Q: The target is preprotein translocase subunit SecB from Nocardia: MTDPAGKEHVYVAVGDLVDHVELTDVRFYEIAGRRSDTEDKQFSLQVVSRIEPTEIEIRCQTAVEGGGAQYKVDAGAVFAIDPPGTVPPEVAHEFAEKVGVMSVYPYARSAVANLGAQLNVDRPTLPLLRADNVRLNTPDAAPESDSG

The starting minibinder is: GIEIRPEMIHNEDTGKITWEVGLKVDEKHKKILEEFVKDEELRRYLKRDKATIELEEDDEENTIEVEVSVVAPEQPKWLLEQHYDLLRKVEAAN

Structure prediction before any mutation:
Amino acid sequence: MTDPAGKEHVYVAVGDLVDHVELTDVRFYEIAGRRSDTEDKQFSLQVVSRIEPTEIEIRCQTAVEGGGAQYKVDAGAVFAIDPPGTVPPEVAHEFAEKVGVMSVYPYARSAVANLGAQLNVDRPTLPLLRADNVRLNTPDAAPESDSG
Amino acid sequence: GIEIRPEMIHNEDTGKITWEVGLKVDEKHKKILEEFVKDEELRRYLKRDKATIELEEDDEENTIEVEVSVVAPEQPKWLLEQHYDLLRKVEAAN
């Protein structure tokens, strides 16, 4: 047990942090869709972390373009940290990749699908993310070719 | 405050994946960001990986942001590491 009398506890590895967090909330900051004649098919995911001694929030800002619509879903997972402590940025980043994004992304996928249905457009399909690296797990996607 | 904003953009038509990291700070830290843009180690990474870098001021918010962008099948480790090093310098200057 870390001394609560103001002594700083430091989470030096993601495994240490994971053992001491609890998901307490999933918050939506924006759920938006609109019909659009956009030419591009694009998916983007931006990850934003808020780090405090007692909690960490991993927020995913997901944007999808294509199929006659544009979508934006901004949602965050909030994890309580016990005991309170410092989470170095590199540990927070690894936590976001391995735990945080995977906690939020299914909600973003559901929200985009629901928005597509409400707009009465072709069903948007979001890619499957790899659990440990916040990367696209697209079995039929080709690696980027060097077009030099 | 200060935020590091990693982003991944997948263009489904081309299969290209773009990795971006932005760091937005108070305008008082402008010189630190300008020094970052000129850093020789960073410039070697930018050249090797054909990455781009932009520095943008927002006079209404009194902020400045640096953003690095690179096309790669996997996120380069240097991308976040360089931004975390920058973040530490900004925090030390507060």
């Amino acid at each position: 047990m870390t001394d609560p009398a103001g002594k700083e506890h430091v989470y030096v590895a993601v495994g240490d942090l994971v053992d001491h967090v609890e998901l307490t909330d999933v918050r939506f900051y924006e759920i938006a869709g609109r019909r659009s004649d956009t030419e591009d098919k694009q998916f983007s995911l931006q990850v934003v972390s808020r780090i405090e001694p007692t909690e960490i929030e991993i927020r995913c800002q997901t944007a999808v373009e294509g199929g006659g619509a544009q979508y934006k879903v901004d949602a965050g997972a909030v994890f309580a940290i016990d005991p309170p402590g410092t989470v170095p940025p590199e540990v927070a980043h690894e936590f976001a990749e391995k735990v945080g994004v995977m906690s939020v992304y299914p909600y973003a996928r559901s929200a985009v699908a629901n928005l597509g249905a409400q707009l009465n457009v072709d069903r948007p399909t979001l890619p499957l993310l790899r659990a440990d690296n916040v990367r696209l797990n697209t079995p039929d996607a080709a690696p980027e070719s060097d077009s030099g | 405050g200060i935020e590091i904003r990693p982003e991944m953009i997948h263009n489904e038509d081309t299969g290209k994946i773009t990795w971006e990291v932005g760091l937005k700070v108070d305008e008082k830290h402008k010189k630190i960001l300008e020094e970052f843009v000129k850093d020789e180690e960073l410039r070697r990474y930018l050249k090797r990986d054909k990455a781009t870098i932009e520095l943008e001021e927002d006079d209404e918010e009194n902020t400045i942001e640096v953003e690095v962008s690179v096309v790669a099948p996997e996120q380069p480790k240097w991308l976040l590491e360089q931004h975390y090093d920058l973040l530490r310098k900004v925090e030390a200057a507060n």

A: All structures and outcomes here are computed predictions, untested by experiment.

Q: Binder L87, in helix 3, only grazes target P89. What does L87A do?

A: Computed binding goes up, making this mutant the running best. Alanine also just brushes P89, so the contacts leave the gain unexplained, though a smaller side chain may let the helix settle more easily.

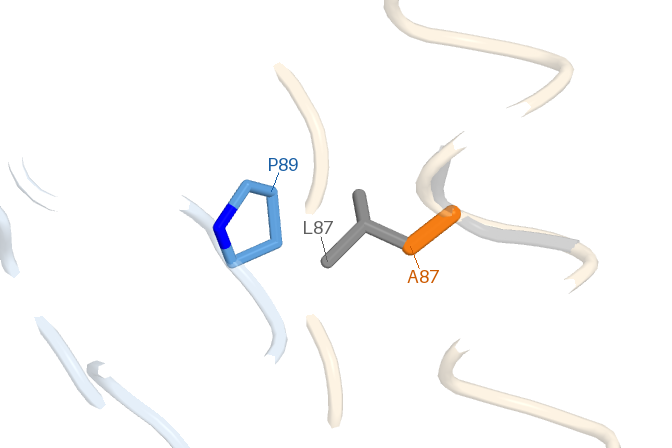
L87A near target P89, with the old side chain gray, the new one orange and the target blue. The close-ups each come from a single predicted structure, whose polar contacts are dashed; the text follows the consensus of the predictions, so the two can differ.

Q: In strand 1, binder E7 rests against target Q46. What about E7K?

A: It ranks higher and is kept. Lysine still meets Q46, while binder R5 stops packing there. The change of charge may help, but no new salt bridge appears.

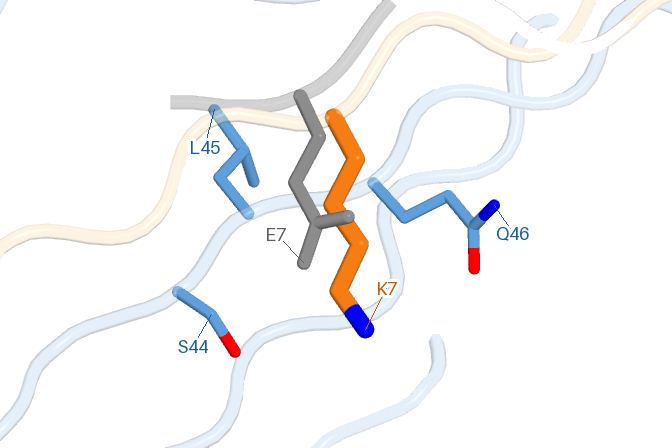
E7K beside target S44, L45 and Q46.

Q: And if that lysine on target Q46 becomes tyrosine, K7Y?

A: Computed binding goes down sharply, so lysine stays. Tyrosine spreads over target S44, L45 and Q46, while binder D13 loses its packing against target K41. The ring may unsettle the nearby loop despite covering more surface.

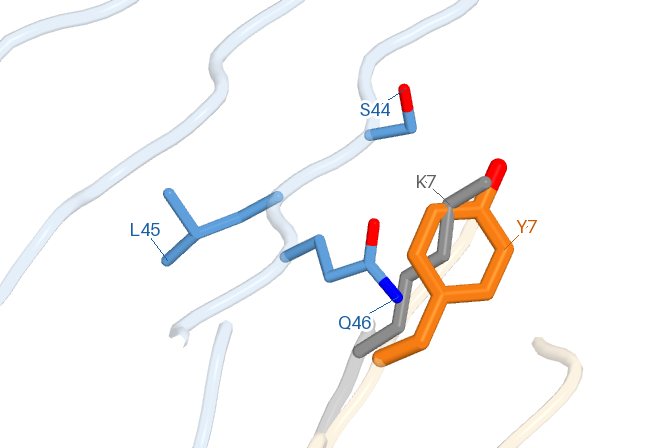
K7Y with target S44, L45 and Q46.

Q: Binder E12 lies against target K41, their backbones hydrogen-bonded, and binder L80 touches target H93. How does E12R/L80I fare?

A: It ranks about level, and neither edit is kept. Those contacts persist, and arginine also reaches target Q42 and hydrogen-bonds to the backbone of target T125. Position 12 may tolerate charge reversal because its bond to K41 uses the backbone.

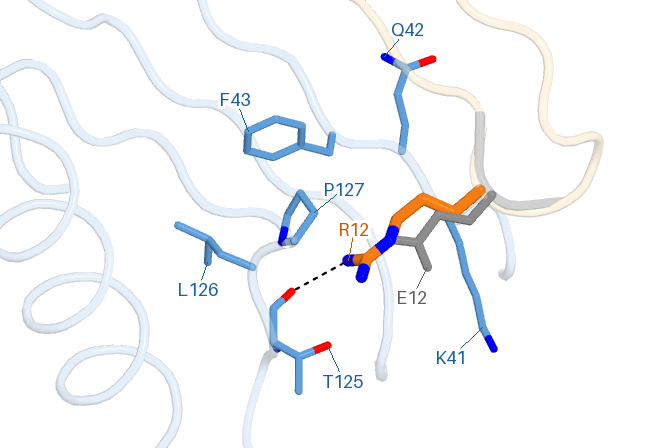
E12R among target K41, Q42, F43 and T125.

Q: Binder M8 leans on target F43 and L136 and pairs with the backbone of target L45. What happens with M8V?

A: Computed binding hardly moves, and methionine stays. Valine keeps the backbone bond and packs against L45 instead, so one hydrophobic contact seems to replace the others.

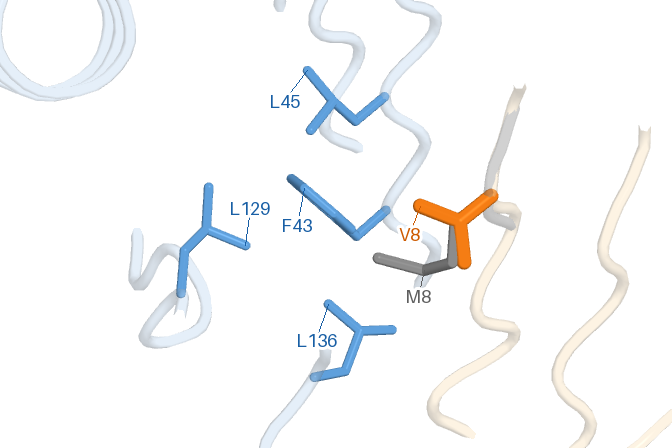
M8V with target F43, L45, L129 and L136.

Q: Binder D13 sits near target D40, touching target K41 and bonding to its backbone. Binder E91 has no stable partner on the target. What about D13N/E91Q?

A: This mutant ranks far higher and becomes the running best. Asparagine keeps the K41 contacts and packs against D40 without like-charge repulsion. Glutamine, a hydrogen-bond donor unlike glutamate, bonds to the backbone of target V87. Strand pairing also extends, joining binder I2 and I4 to target I51 and S49, and binder E3 reaches target R50. This mutant alone cannot say which edit matters.

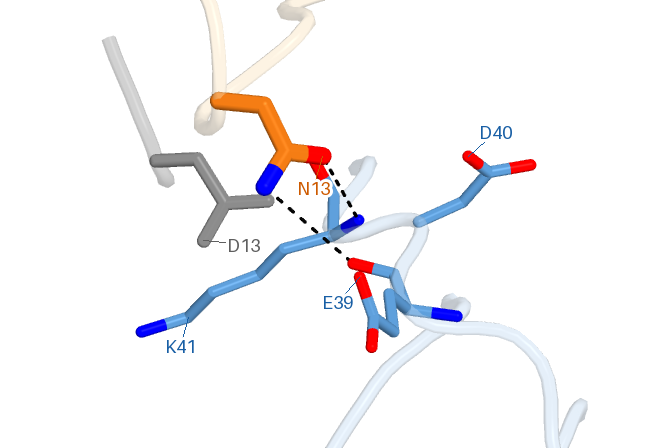
D13N beside target E39, D40 and K41.

Q: Binder E3 now lies across target V48 and R50. What does E3D do?

A: Computed binding goes down steeply, so glutamate stays. Aspartate only skims target V48 and S49, and the backbone bonds of binder I2 and I4 disappear. With charge unchanged, the longer side chain's reach probably holds this end of the strand in place.

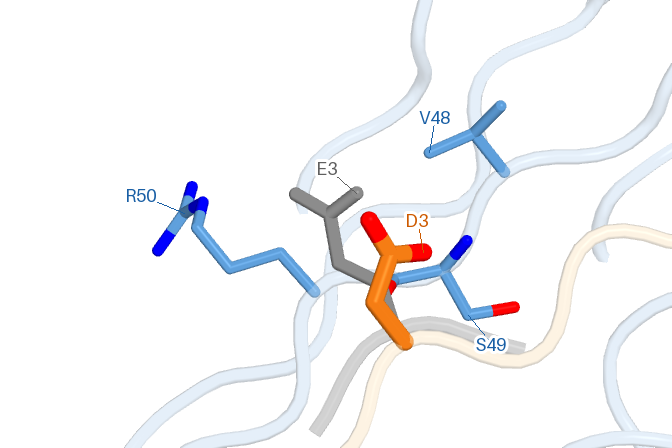
E3D with target V48, S49 and R50.

Q: Binder E40, in helix 2, makes no lasting target contact. What comes of E40P?

A: The rank is essentially unchanged, and the edit is dropped. Proline makes no lasting contact either, although binder M8 picks up packing against target L136. Lying outside the interface probably explains the tolerance.

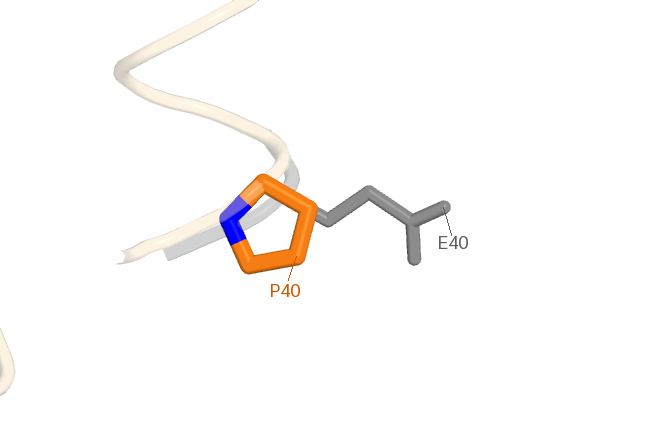
E40P, with no target residue close enough to draw.

Q: In helix 3, binder Y84 covers target P89, E90 and H93. How does Y84L compare?

A: It ranks higher and takes over as the running best. Leucine keeps P89 and E90 but gives up H93, and binder Q91 gains contact with target T86. A more compact hydrophobic side chain may seat the helix better.

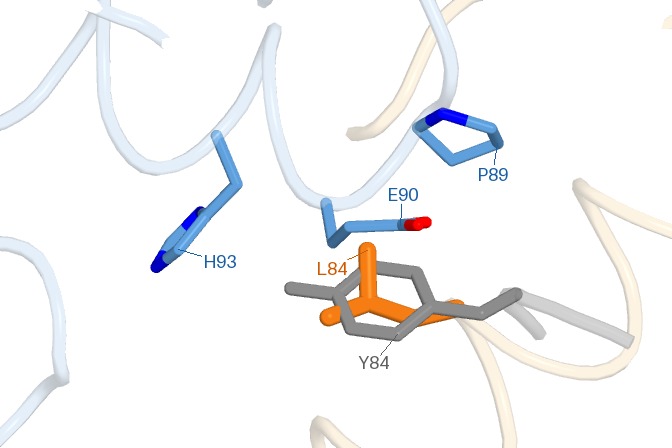
Y84L near target P89, E90 and H93.

Q: Binder N13 touches target D40 and K41 and bonds to the backbones of target E39 and K41. What does the reversal N13D show?

A: Computed binding holds about steady, and asparagine stays. Aspartate loses the E39 bond and again puts like charge near D40, at little apparent cost. That suggests E91Q supplies most of the earlier joint gain.

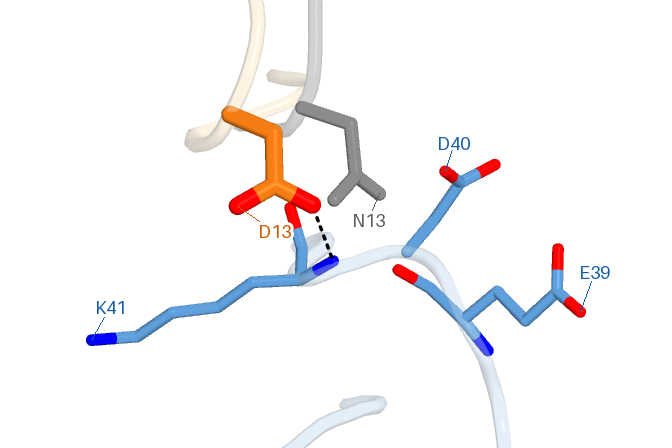
N13D beside target E39, D40 and K41.

Q: Binder A87 now sits against target P89. What about A87V?

A: The mutant ranks lower, so alanine remains. Valine still meets P89, but the pose shifts. Binder E3 trades target R50 for S49, and binder I2 and I4 lose their backbone bonds. Binder I17 gains packing with target L136, and binder E74 a salt bridge with target R135. The extra bulk probably nudges the binder out of full strand pairing, consistent with alanine also outranking leucine.

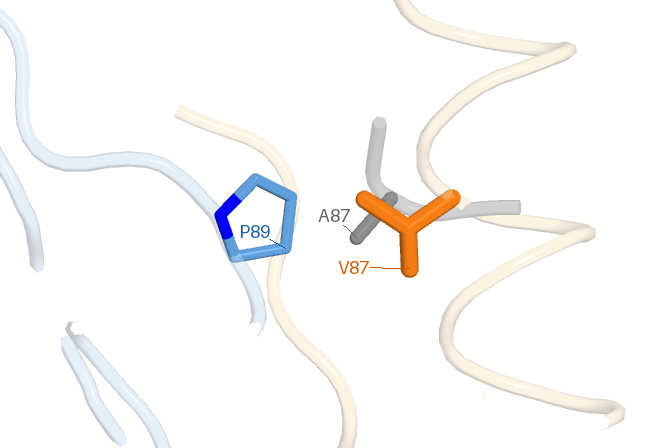
A87V next to target P89.

Q: Binder E74 has no consistent target contact in the running best, while binder R88 forms a salt bridge with target E90. What does E74K/R88Y do?

A: There is no real change in rank, and neither edit is carried forward. Lysine finds no steady partner, and tyrosine swaps the bridge for packing against target P89. The bridge seems replaceable, though the edits could offset each other.

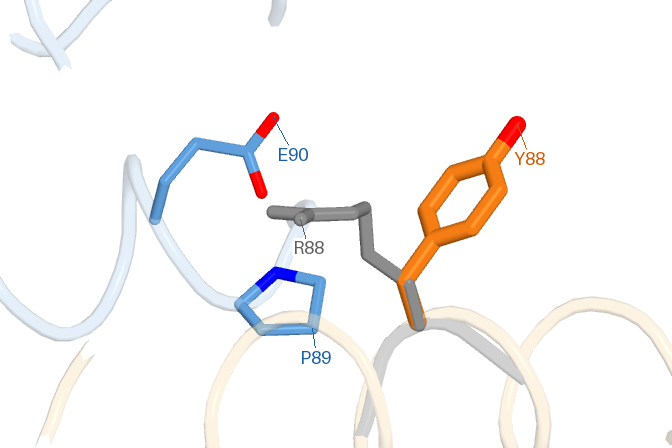
R88Y with target P89 and E90.

Q: Binder L84 rests on target P89 and E90. What happens with L84S?

A: Computed binding goes down a long way, and leucine is retained. Serine scarcely reaches P89, binder Q91 leaves target T86, and binder R5 loses a backbone hydrogen bond to target Q46. Taken with tyrosine's result, this suggests position 84 needs moderate hydrophobic bulk.

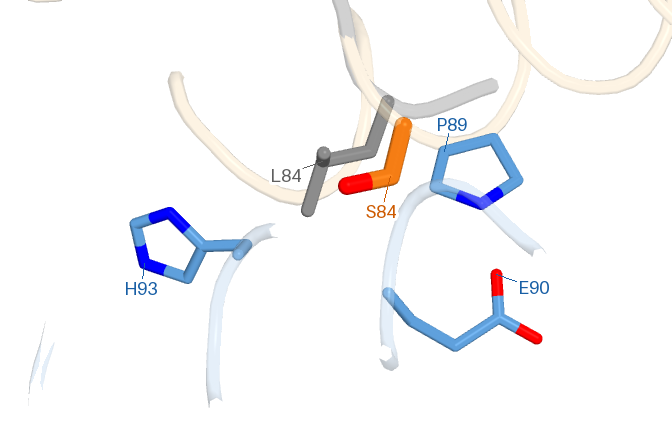
L84S near target P89, E90 and H93.

Q: Binder R5 has that bond to target Q46 and touches target V48. Binder P6 packs against target V47 and pairs with its backbone. How does R5K/P6D fare?

A: It ranks about the same, leaving the running best as it is. The V48 contact and V47 backbone bond survive, while the Q46 bond and V47 packing go. Strand pairing may matter more here than these particular side chains.

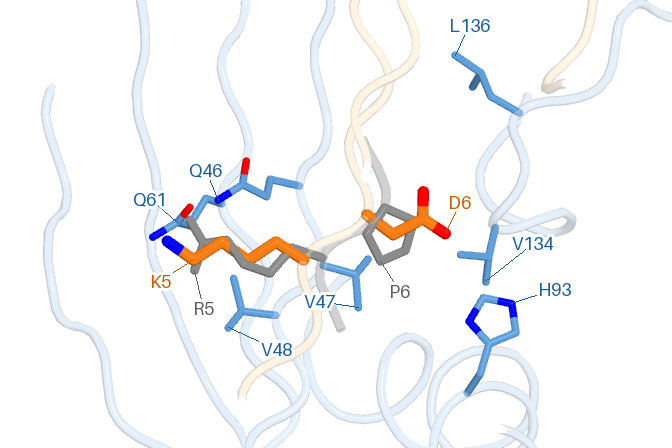
R5K/P6D with target Q46, V47, V48 and surrounding residues.

Q: Binder N11, in strand 1, lightly brushes target K41 and Q42. What about N11L?

A: It ranks far lower and is discarded. Leucine packs against Q42, but binder N13 loses its bond to the K41 backbone. The polar asparagine may help shape the adjoining loop in a way leucine cannot.

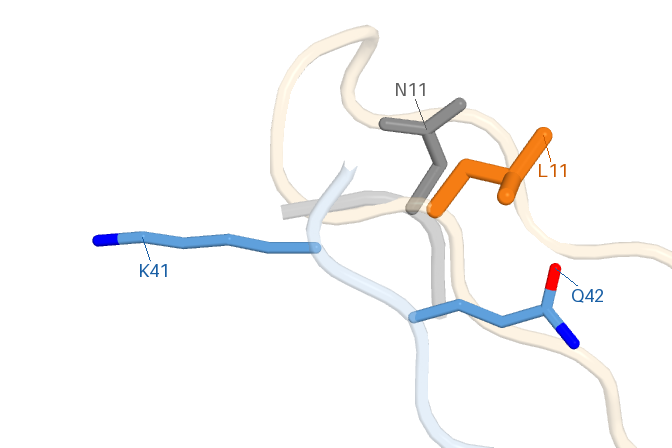
N11L beside target K41 and Q42.

Q: Which design ranks highest overall?

A: The one carrying E7K/D13N/Y84L/L87A/E91Q, which ranks far above the start and has a confidently predicted interface: GIEIRPKMIHNENTGKITWEVGLKVDEKHKKILEEFVKDEELRRYLKRDKATIELEEDDEENTIEVEVSVVAPEQPKWLLEQHLDLARKVQAAN

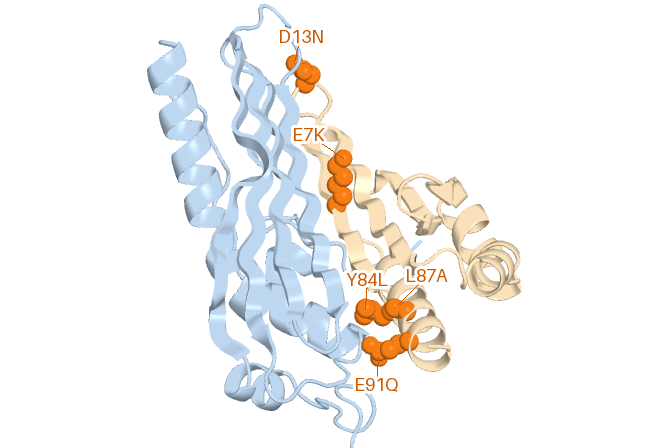
The final complex, with the target pale blue, the binder pale orange and side chains that differ from the start as orange spheres.

Q: What does this target want from a binder?

A: The predictions favor a strand and loop paired along target K41 to I51 through the backbones of binder positions 2, 4, 6, 8, 10 and 12. Along this stretch of the binder, they prefer glutamate's reach at 3, lysine at 7 and asparagine at 11, while 5, 6, 8, 12 and 13 tolerate the substitutions tried.

They also favor a helix seated over target P89, with a medium hydrophobic side chain at binder position 84, a small one at 87, and glutamine at 91 to bond with the target backbone. They disfavor shortening position 3, glutamate or tyrosine at 7, leucine at 11, serine at 84 and extra bulk at 87. Added local packing tends not to raise computed binding when it costs hydrogen bonds to the target's backbone.